# Supplementary Note: Sequential Substitutions in a Nanobody Against a DUF4440 Domain-Containing Protein

The target is a DUF4440 domain-containing protein from Lewinellaceae.

Target sequence: MLKKILLPAILLAATCACKNTTQPTSGPDPQPTTTPAQDQAAAQQLIQDIFDNVWSGTDTSYVSRYQTEDFVLLEHGEIWTNDTIRNYQLRKLANARPDQDRRLNSFDFFRAEQNGDEIWMAYHNRGHWVNTEGDTTFSMGWLESAVAKRYEEGWKLRMMHSTRLPR

Starting nanobody, numbered sequentially from its first residue: QVQLQESGGGLVQAGGSLRLSCTYSGQTSSIGAVGWFRQAPGKERETVATIDWFDGETQYADAVKGRFTISRDNAKDTVYLEMNSLKPEDTAVYYCASMGGPVALGGWTNWGQGTQVTVSS

All structures and outcomes below are computational predictions, with binding judged from a model's own scoring of the interface; nothing was measured.

## D55->E

The first candidate carried D55->E in CDR2 of the binder, and its computed binding went down relative to the starting design, which remained the parent sequence. In the parent sequence, D55 sat at the edge of the interface, only just reaching P166 and R167 in a target loop. The model did not place E55 reliably, so its contacts cannot be compared. Both side chains are acidic, so the extra length of glutamate, rather than any change of charge, may be what fitted poorly.

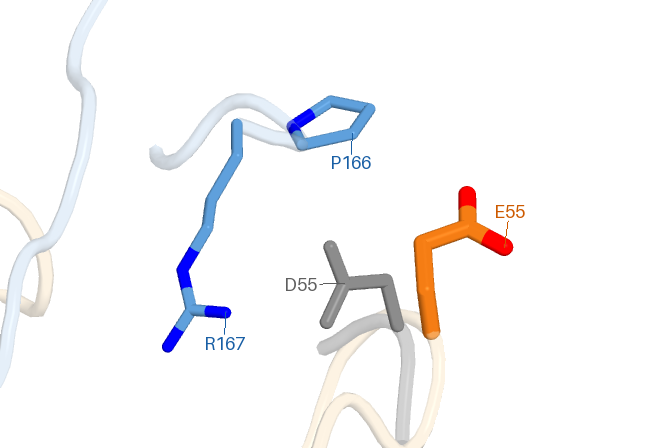
Close-up of binder substitution D55->E, with the old side chain gray, the new one orange and target residues P166 and R167 blue. These views use one predicted model apiece and draw its polar contacts as dashes; a bond that most other predictions lack is treated as absent in the text.

## G101->S and P102->S

This candidate combined two neighboring CDR3 substitutions, G101->S and P102->S. It is expected to be a stronger binder, and it became the parent sequence. Before the change, binder residues G101 and P102 made only marginal contact with target E75. Afterwards S102 hydrogen-bonded to E75 and packed against W80, while S101 remained marginal. The backbone of binder G106 also gained a hydrogen bond to W129. A polar serine probably suits the acidic E75 better than proline does, but the two substitutions were not tested apart.

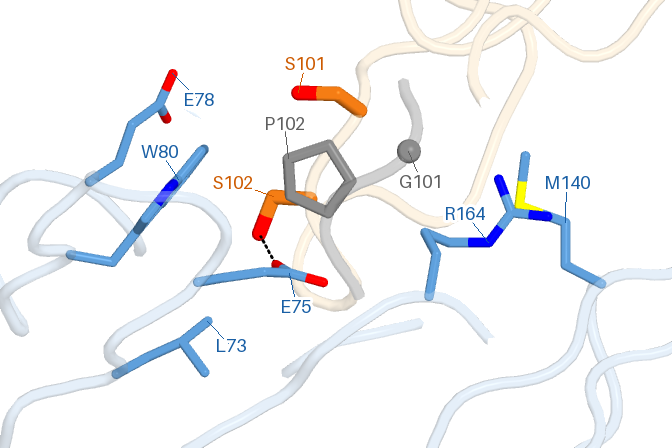
Close-up of binder substitutions G101->S and P102->S, with target residues L73, E75, E78, W80, M140 and R164.

## T50->F

In CDR2, T50->F is predicted to be harmful, and the parent sequence was kept. Binder T50 packed on target F138, and so did F50, so the direct contact survived. Elsewhere the binder lost packing of T47 on T137, S102 on W80 and T109 on K92, although D52 gained contact with R167 and the backbones of S101 and A104 gained hydrogen bonds to W142 and Y88. One possible reading is that the much larger ring crowded this spot and disturbed its surroundings.

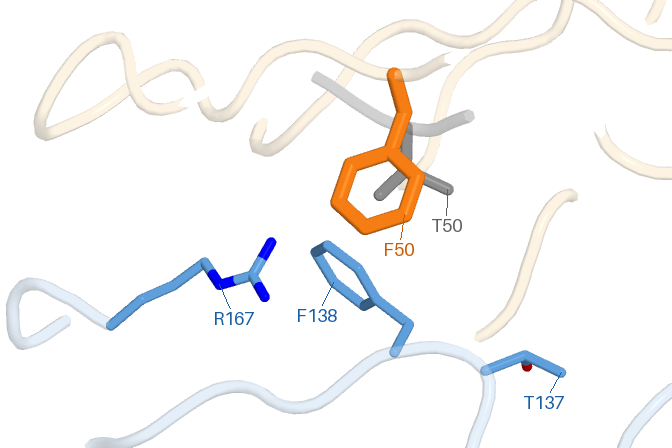
Close-up of binder substitution T50->F, with target residues T137, F138 and R167.

## A104->P

The substitution A104->P, in CDR3, left computed binding about the same, and the parent sequence did not change. Binder A104 touched target W55; P104 kept that contact, added L73, W80 and Y88, and made a backbone hydrogen bond to Y88. Against these gains, S102 lost both its hydrogen bond to E75 and its packing on W80, and V103 no longer reached L73. The larger nonpolar side chain gained surface, perhaps at the expense of its neighbors.

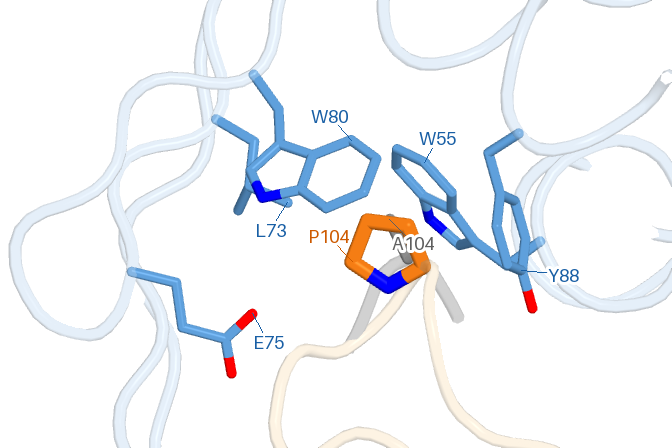
Close-up of binder substitution A104->P, with target residues W55, L73, E75, W80 and Y88.

## G106->A

For G106->A, also in CDR3, the prediction was harmless: computed binding barely moved, and the parent sequence stood. The backbone of binder G106 had hydrogen-bonded to target W129. That bond was absent with A106, which instead packed on W129 and W142. S102 also exchanged its hydrogen bond to E75 for simple packing, and lost W80. A methyl group is small and nonpolar, so its contact with two tryptophans may have offset the lost bonds.

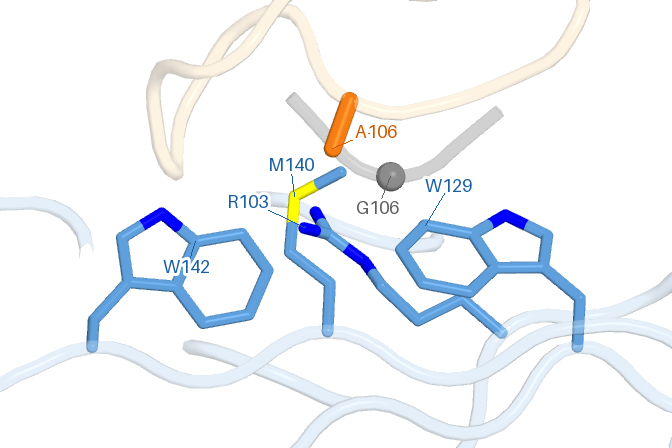
Close-up of binder substitution G106->A, with target residues R103, W129, M140 and W142.

## G106->R

At the same binder position, G106->R is expected to give a much weaker binder, and the candidate was dropped. The parent glycine offered target W129 a backbone hydrogen bond and had no side chain to accommodate. R106 could not be placed with confidence, so no replacement contacts can be described. Since alanine was tolerated here, the size of arginine, its charge, or both may be the difficulty.

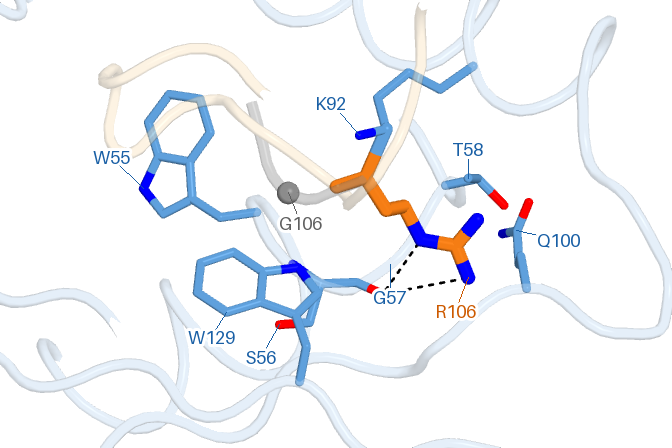
Close-up of binder substitution G106->R, with target residues W55, S56, G57, T58, K92, Q100 and W129.

## D55->Y and W108->Y

Two distant substitutions were joined in this candidate, D55->Y in CDR2 and W108->Y in CDR3. Computed binding went down sharply, and the parent sequence was retained. Binder D55 had been marginal to target R167, whereas W108 packed on F138. Neither tyrosine received a dependable placement. Replacing tryptophan with a smaller, more polar ring could weaken the contact with F138, but the pair does not show which substitution did the damage.

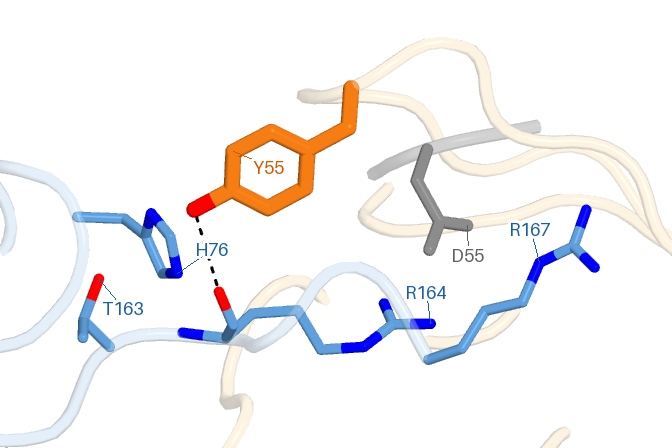
Close-up of binder substitution D55->Y, with target residues H76, T163, R164 and R167.

## W108->F

Tested alone, W108->F is predicted to be harmful, and the parent sequence stayed in place. Binder W108 had packed on target F138; F108 only grazed it. Also lost were the backbone hydrogen bond from G106 to W129 and the packing of S102 on W80 and T109 on K92, despite new backbone hydrogen bonds from S101 to W142 and A104 to Y88. Phenylalanine is aromatic too, so its smaller size is the likelier problem.

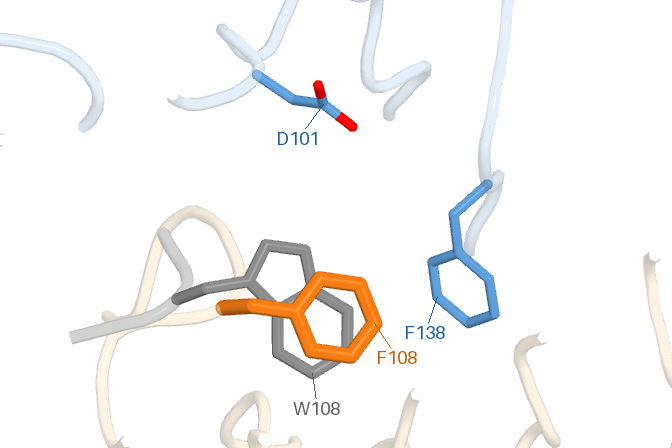
Close-up of binder substitution W108->F, with target residues D101 and F138.

## S102->F and V103->L

Here S102->F and V103->L were introduced together in CDR3, and the candidate is expected to be a weaker binder than the parent sequence, which was kept. F102 packed on target E75, H76, E78 and W80 but lost the hydrogen bond that S102 had made to E75. L103 kept all the contacts of V103, including backbone hydrogen bonds to E75 and R103. A nonpolar ring among acidic residues may be a poor exchange for serine, though the effect cannot be assigned to either substitution.

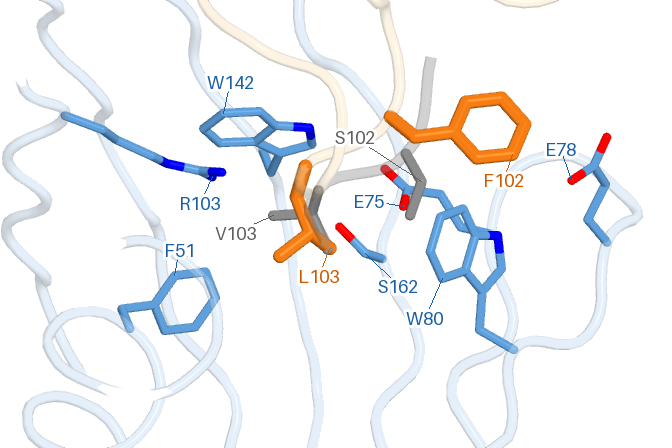
Close-up of binder substitutions S102->F and V103->L, with target residues F51, E75, E78, W80, R103, W142 and S162.

## G106->E

The substitution G106->E brought a large predicted loss of binding, and the parent sequence was unchanged. As before, the starting point was a binder glycine whose backbone hydrogen-bonded to target W129. E106 had no reliable modelled position. Arginine and glutamate carry opposite charges and both fared badly here, while alanine did not, which suggests that a long charged side chain of either sign is unwelcome.

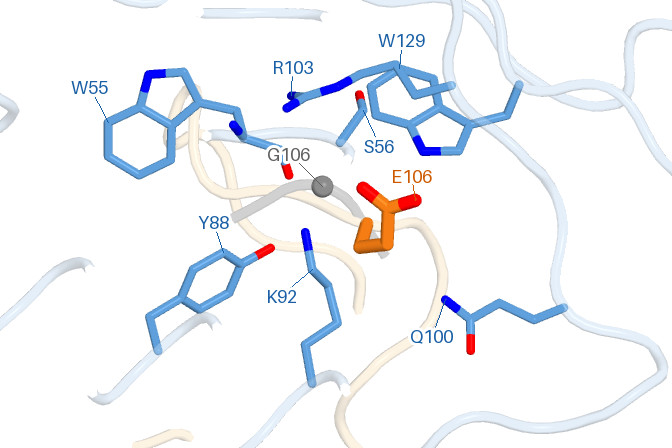
Close-up of binder substitution G106->E, with target residues W55, S56, Y88, K92, Q100, R103 and W129.

## M99->Q

At the start of CDR3, M99->Q sent computed binding down by a large margin, and the parent sequence was kept. Binder M99 packed on two aromatic target residues, W129 and F138. The model gave no trustworthy position for Q99, so the fate of those contacts is unknown. The two side chains are similar in length but differ in polarity, so a polar group probably suits this aromatic surface poorly.

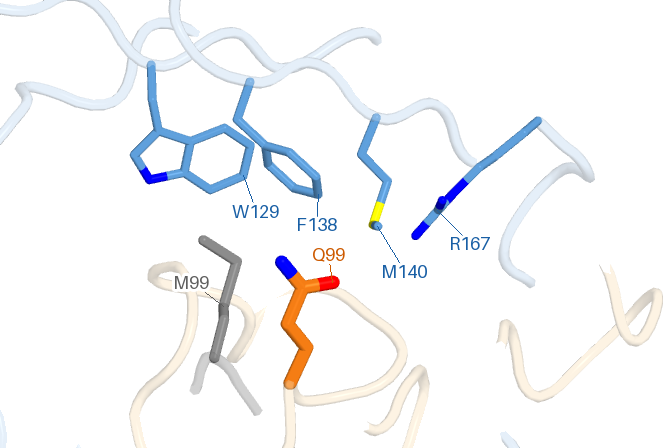
Close-up of binder substitution M99->Q, with target residues W129, F138, M140 and R167.

## V103->P

With V103->P in CDR3, computed binding went up, and this candidate became the parent sequence. Binder V103 had packed on target F51, L73, E75, W142 and S162, with backbone hydrogen bonds to E75 and R103. P103 kept most of that packing, added W55, and retained the bond to R103 but not the one to E75. S101 now hydrogen-bonded to E75 in place of S102, and its backbone bonded to W142. Proline's restricted backbone may favor this loop shape.

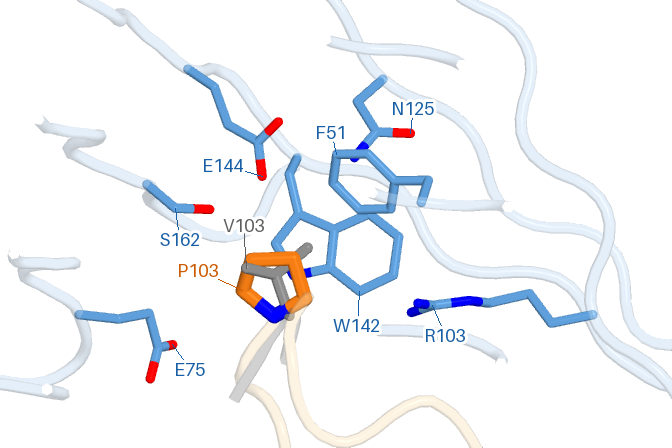
Close-up of binder substitution V103->P, with target residues F51, E75, R103, N125, W142, E144 and S162.

## A104->P, with P103 in place

The substitution A104->P was tried again beside the new P103, and this time it is predicted to be strongly harmful; the parent sequence remained. Binder A104 packed on target W55 and W80. P104 kept both, added L73 and gained a backbone hydrogen bond to Y88, while S102 regained its bond to E75 but lost W80. These contacts do not explain so large a drop. Two adjacent prolines may constrain the loop too tightly, which would fit the neutral result beside V103.

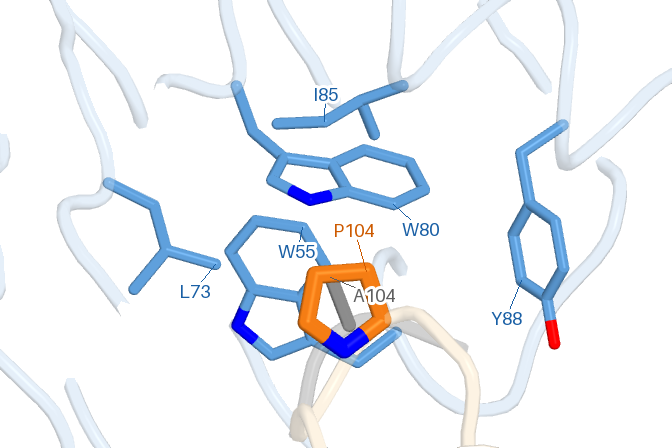
Close-up of binder substitution A104->P, with target residues W55, L73, W80, I85 and Y88.

## G107->E

Later in CDR3, G107->E made essentially no difference to computed binding, and the parent sequence was not replaced. Binder G107 had lain close to target Y88 and W129 with little real contact. E107 packed on K92, a helix residue of opposite charge, but no salt bridge was modelled. That may be why an apparently favorable pairing brought no predicted gain.

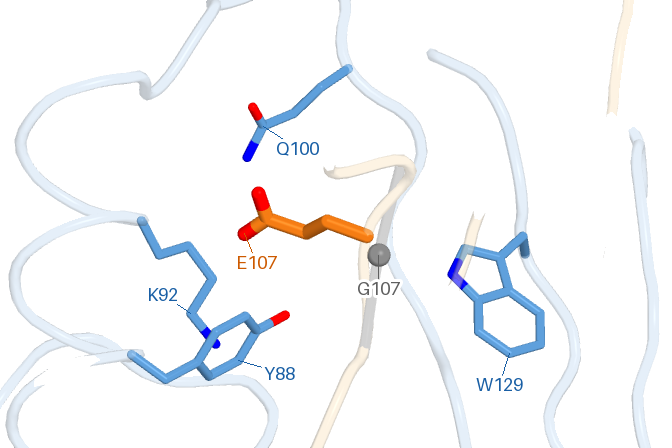
Close-up of binder substitution G107->E, with target residues Y88, K92, Q100 and W129.

## G107->F

At the same position, G107->F is predicted to be helpful, and the candidate became the parent sequence. F107 packed on target R91 and K92, where binder G107 had offered almost nothing. Other bonds appeared as well: the Q59 side chain to the backbone of T136, the L105 backbone to R103, and N110 to R91. The G106 backbone bond to Y88 was lost. A broad aromatic ring can lie against long basic side chains, which may be why it did better than glutamate.

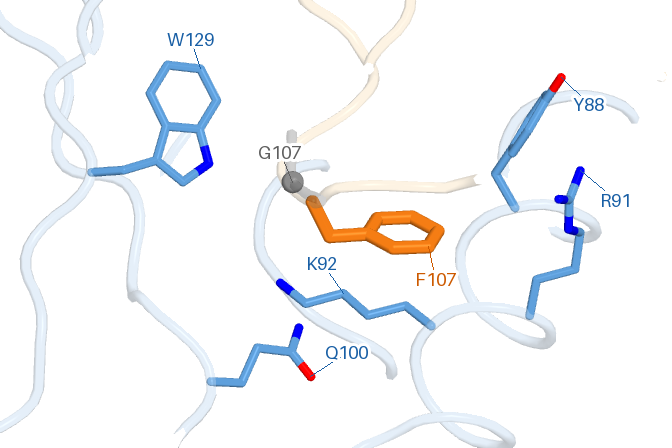
Close-up of binder substitution G107->F, with target residues Y88, R91, K92, Q100 and W129.

## T50->A and D55->Y

Two CDR2 substitutions, T50->A and D55->Y, were combined in this candidate. Computed binding went down, and the parent sequence was kept. A50 still packed on target F138. Binder D55 had packed on P166 and hydrogen-bonded through its side chain to the backbone of R167; Y55 bonded instead to the backbone of R164 and packed on R164, L165 and P166. Q59 lost its bond to T136, P103 lost W55 and F107 lost R91. Exchanging an acidic group for a neutral one near two arginines may have cost something, but the pair leaves this unresolved.

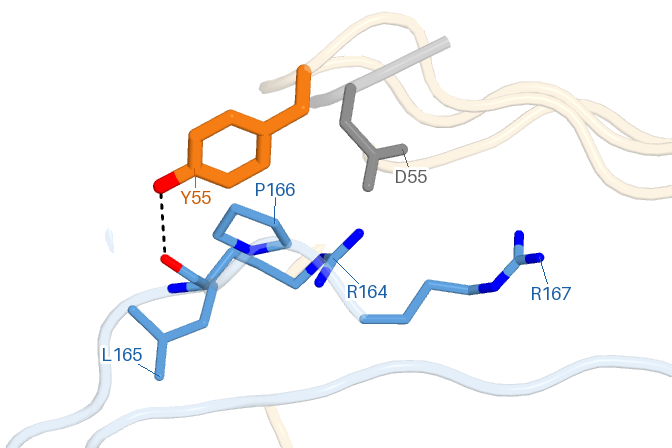
Close-up of binder substitution D55->Y, with target residues R164, L165, P166 and R167.

## P103->V

This candidate returned valine to CDR3 through P103->V, and it is expected to be a much weaker binder than the parent sequence, which stood. V103 recovered its backbone hydrogen bond to target E75, kept the one to R103, and still packed on F51, W55, L73, W142 and S162. Meanwhile the binder lost the S101 bond to E75, the Q59 bond to T136 and the A104 packing on W55. Direct contacts at position 103 therefore do not account for the drop; the loss of proline's restraint on the loop might.

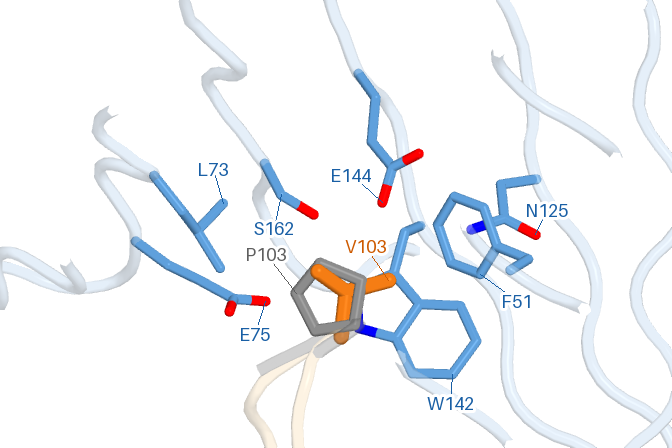
Close-up of binder substitution P103->V, with target residues F51, L73, E75, N125, W142, E144 and S162.

## G32->F

In CDR1, G32->F is predicted to be severely harmful, and the parent sequence was left as it was. Binder G32 came only marginally close to target M140 and R164. F32 had no dependable modelled position, so nothing can be said of new contacts. Going from no side chain to a large aromatic one may simply demand more space than this spot allows.

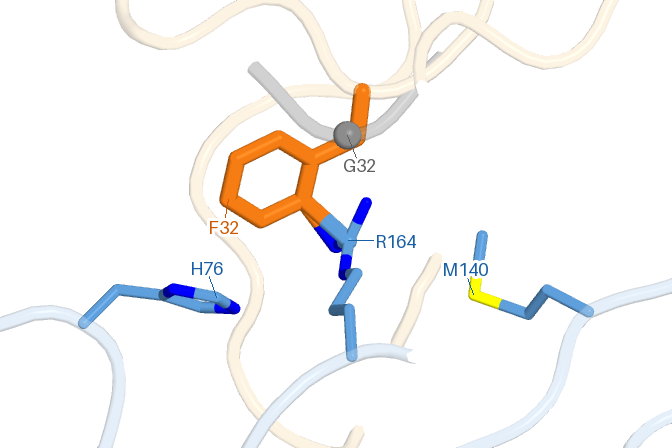
Close-up of binder substitution G32->F, with target residues H76, M140 and R164.

## The best design

The best candidate was the one that introduced G107->F. It carries G101->S, P102->S, V103->P and G107->F, and its computed binding is far above that of the starting design.

Final nanobody: QVQLQESGGGLVQAGGSLRLSCTYSGQTSSIGAVGWFRQAPGKERETVATIDWFDGETQYADAVKGRFTISRDNAKDTVYLEMNSLKPEDTAVYYCASMGSSPALGFWTNWGQGTQVTVSS

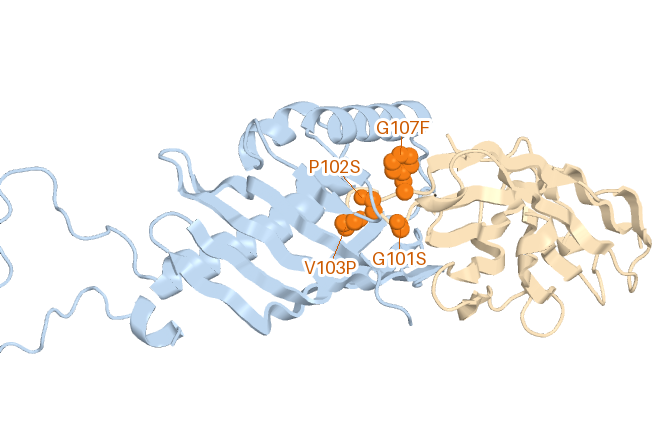
The whole final complex, with the target pale blue, the binder pale orange, and the side chains that differ from the start shown as orange spheres.

## What this target wants from a binder

The predictions favor a binder that leads with CDR3. Target F138 is met by binder A33, T50, M99 and W108. Position 99 should stay nonpolar, since glutamine was strongly disfavored, and position 108 should keep its full tryptophan, since phenylalanine was already worse. At position 50, threonine is the safest choice: phenylalanine did worse, and alanine was tried only alongside another substitution.

Near target E75 and W80, small polar side chains at binder positions 101 and 102 look favorable, although the two serines were never separated. Proline is preferred at position 103, among F51, W55, L73 and W142. Next to it, position 104 should remain alanine, because a second proline was costly there. Position 106 needs to be glycine or alanine, not a long charged residue. Position 107 favors an aromatic ring against R91 and K92, where glutamate brought no gain.

In CDR2, D52 forms a salt bridge with target R164, and aspartate is the best-supported choice at position 55, near P166 and R167. Glutamate was worse there, and tyrosine appeared only in combinations that lost. In CDR1, position 32 should not carry a bulky aromatic residue. More broadly, added contacts alone did not ensure better predicted binding: several candidates touched more of the target at the changed position and still fell behind.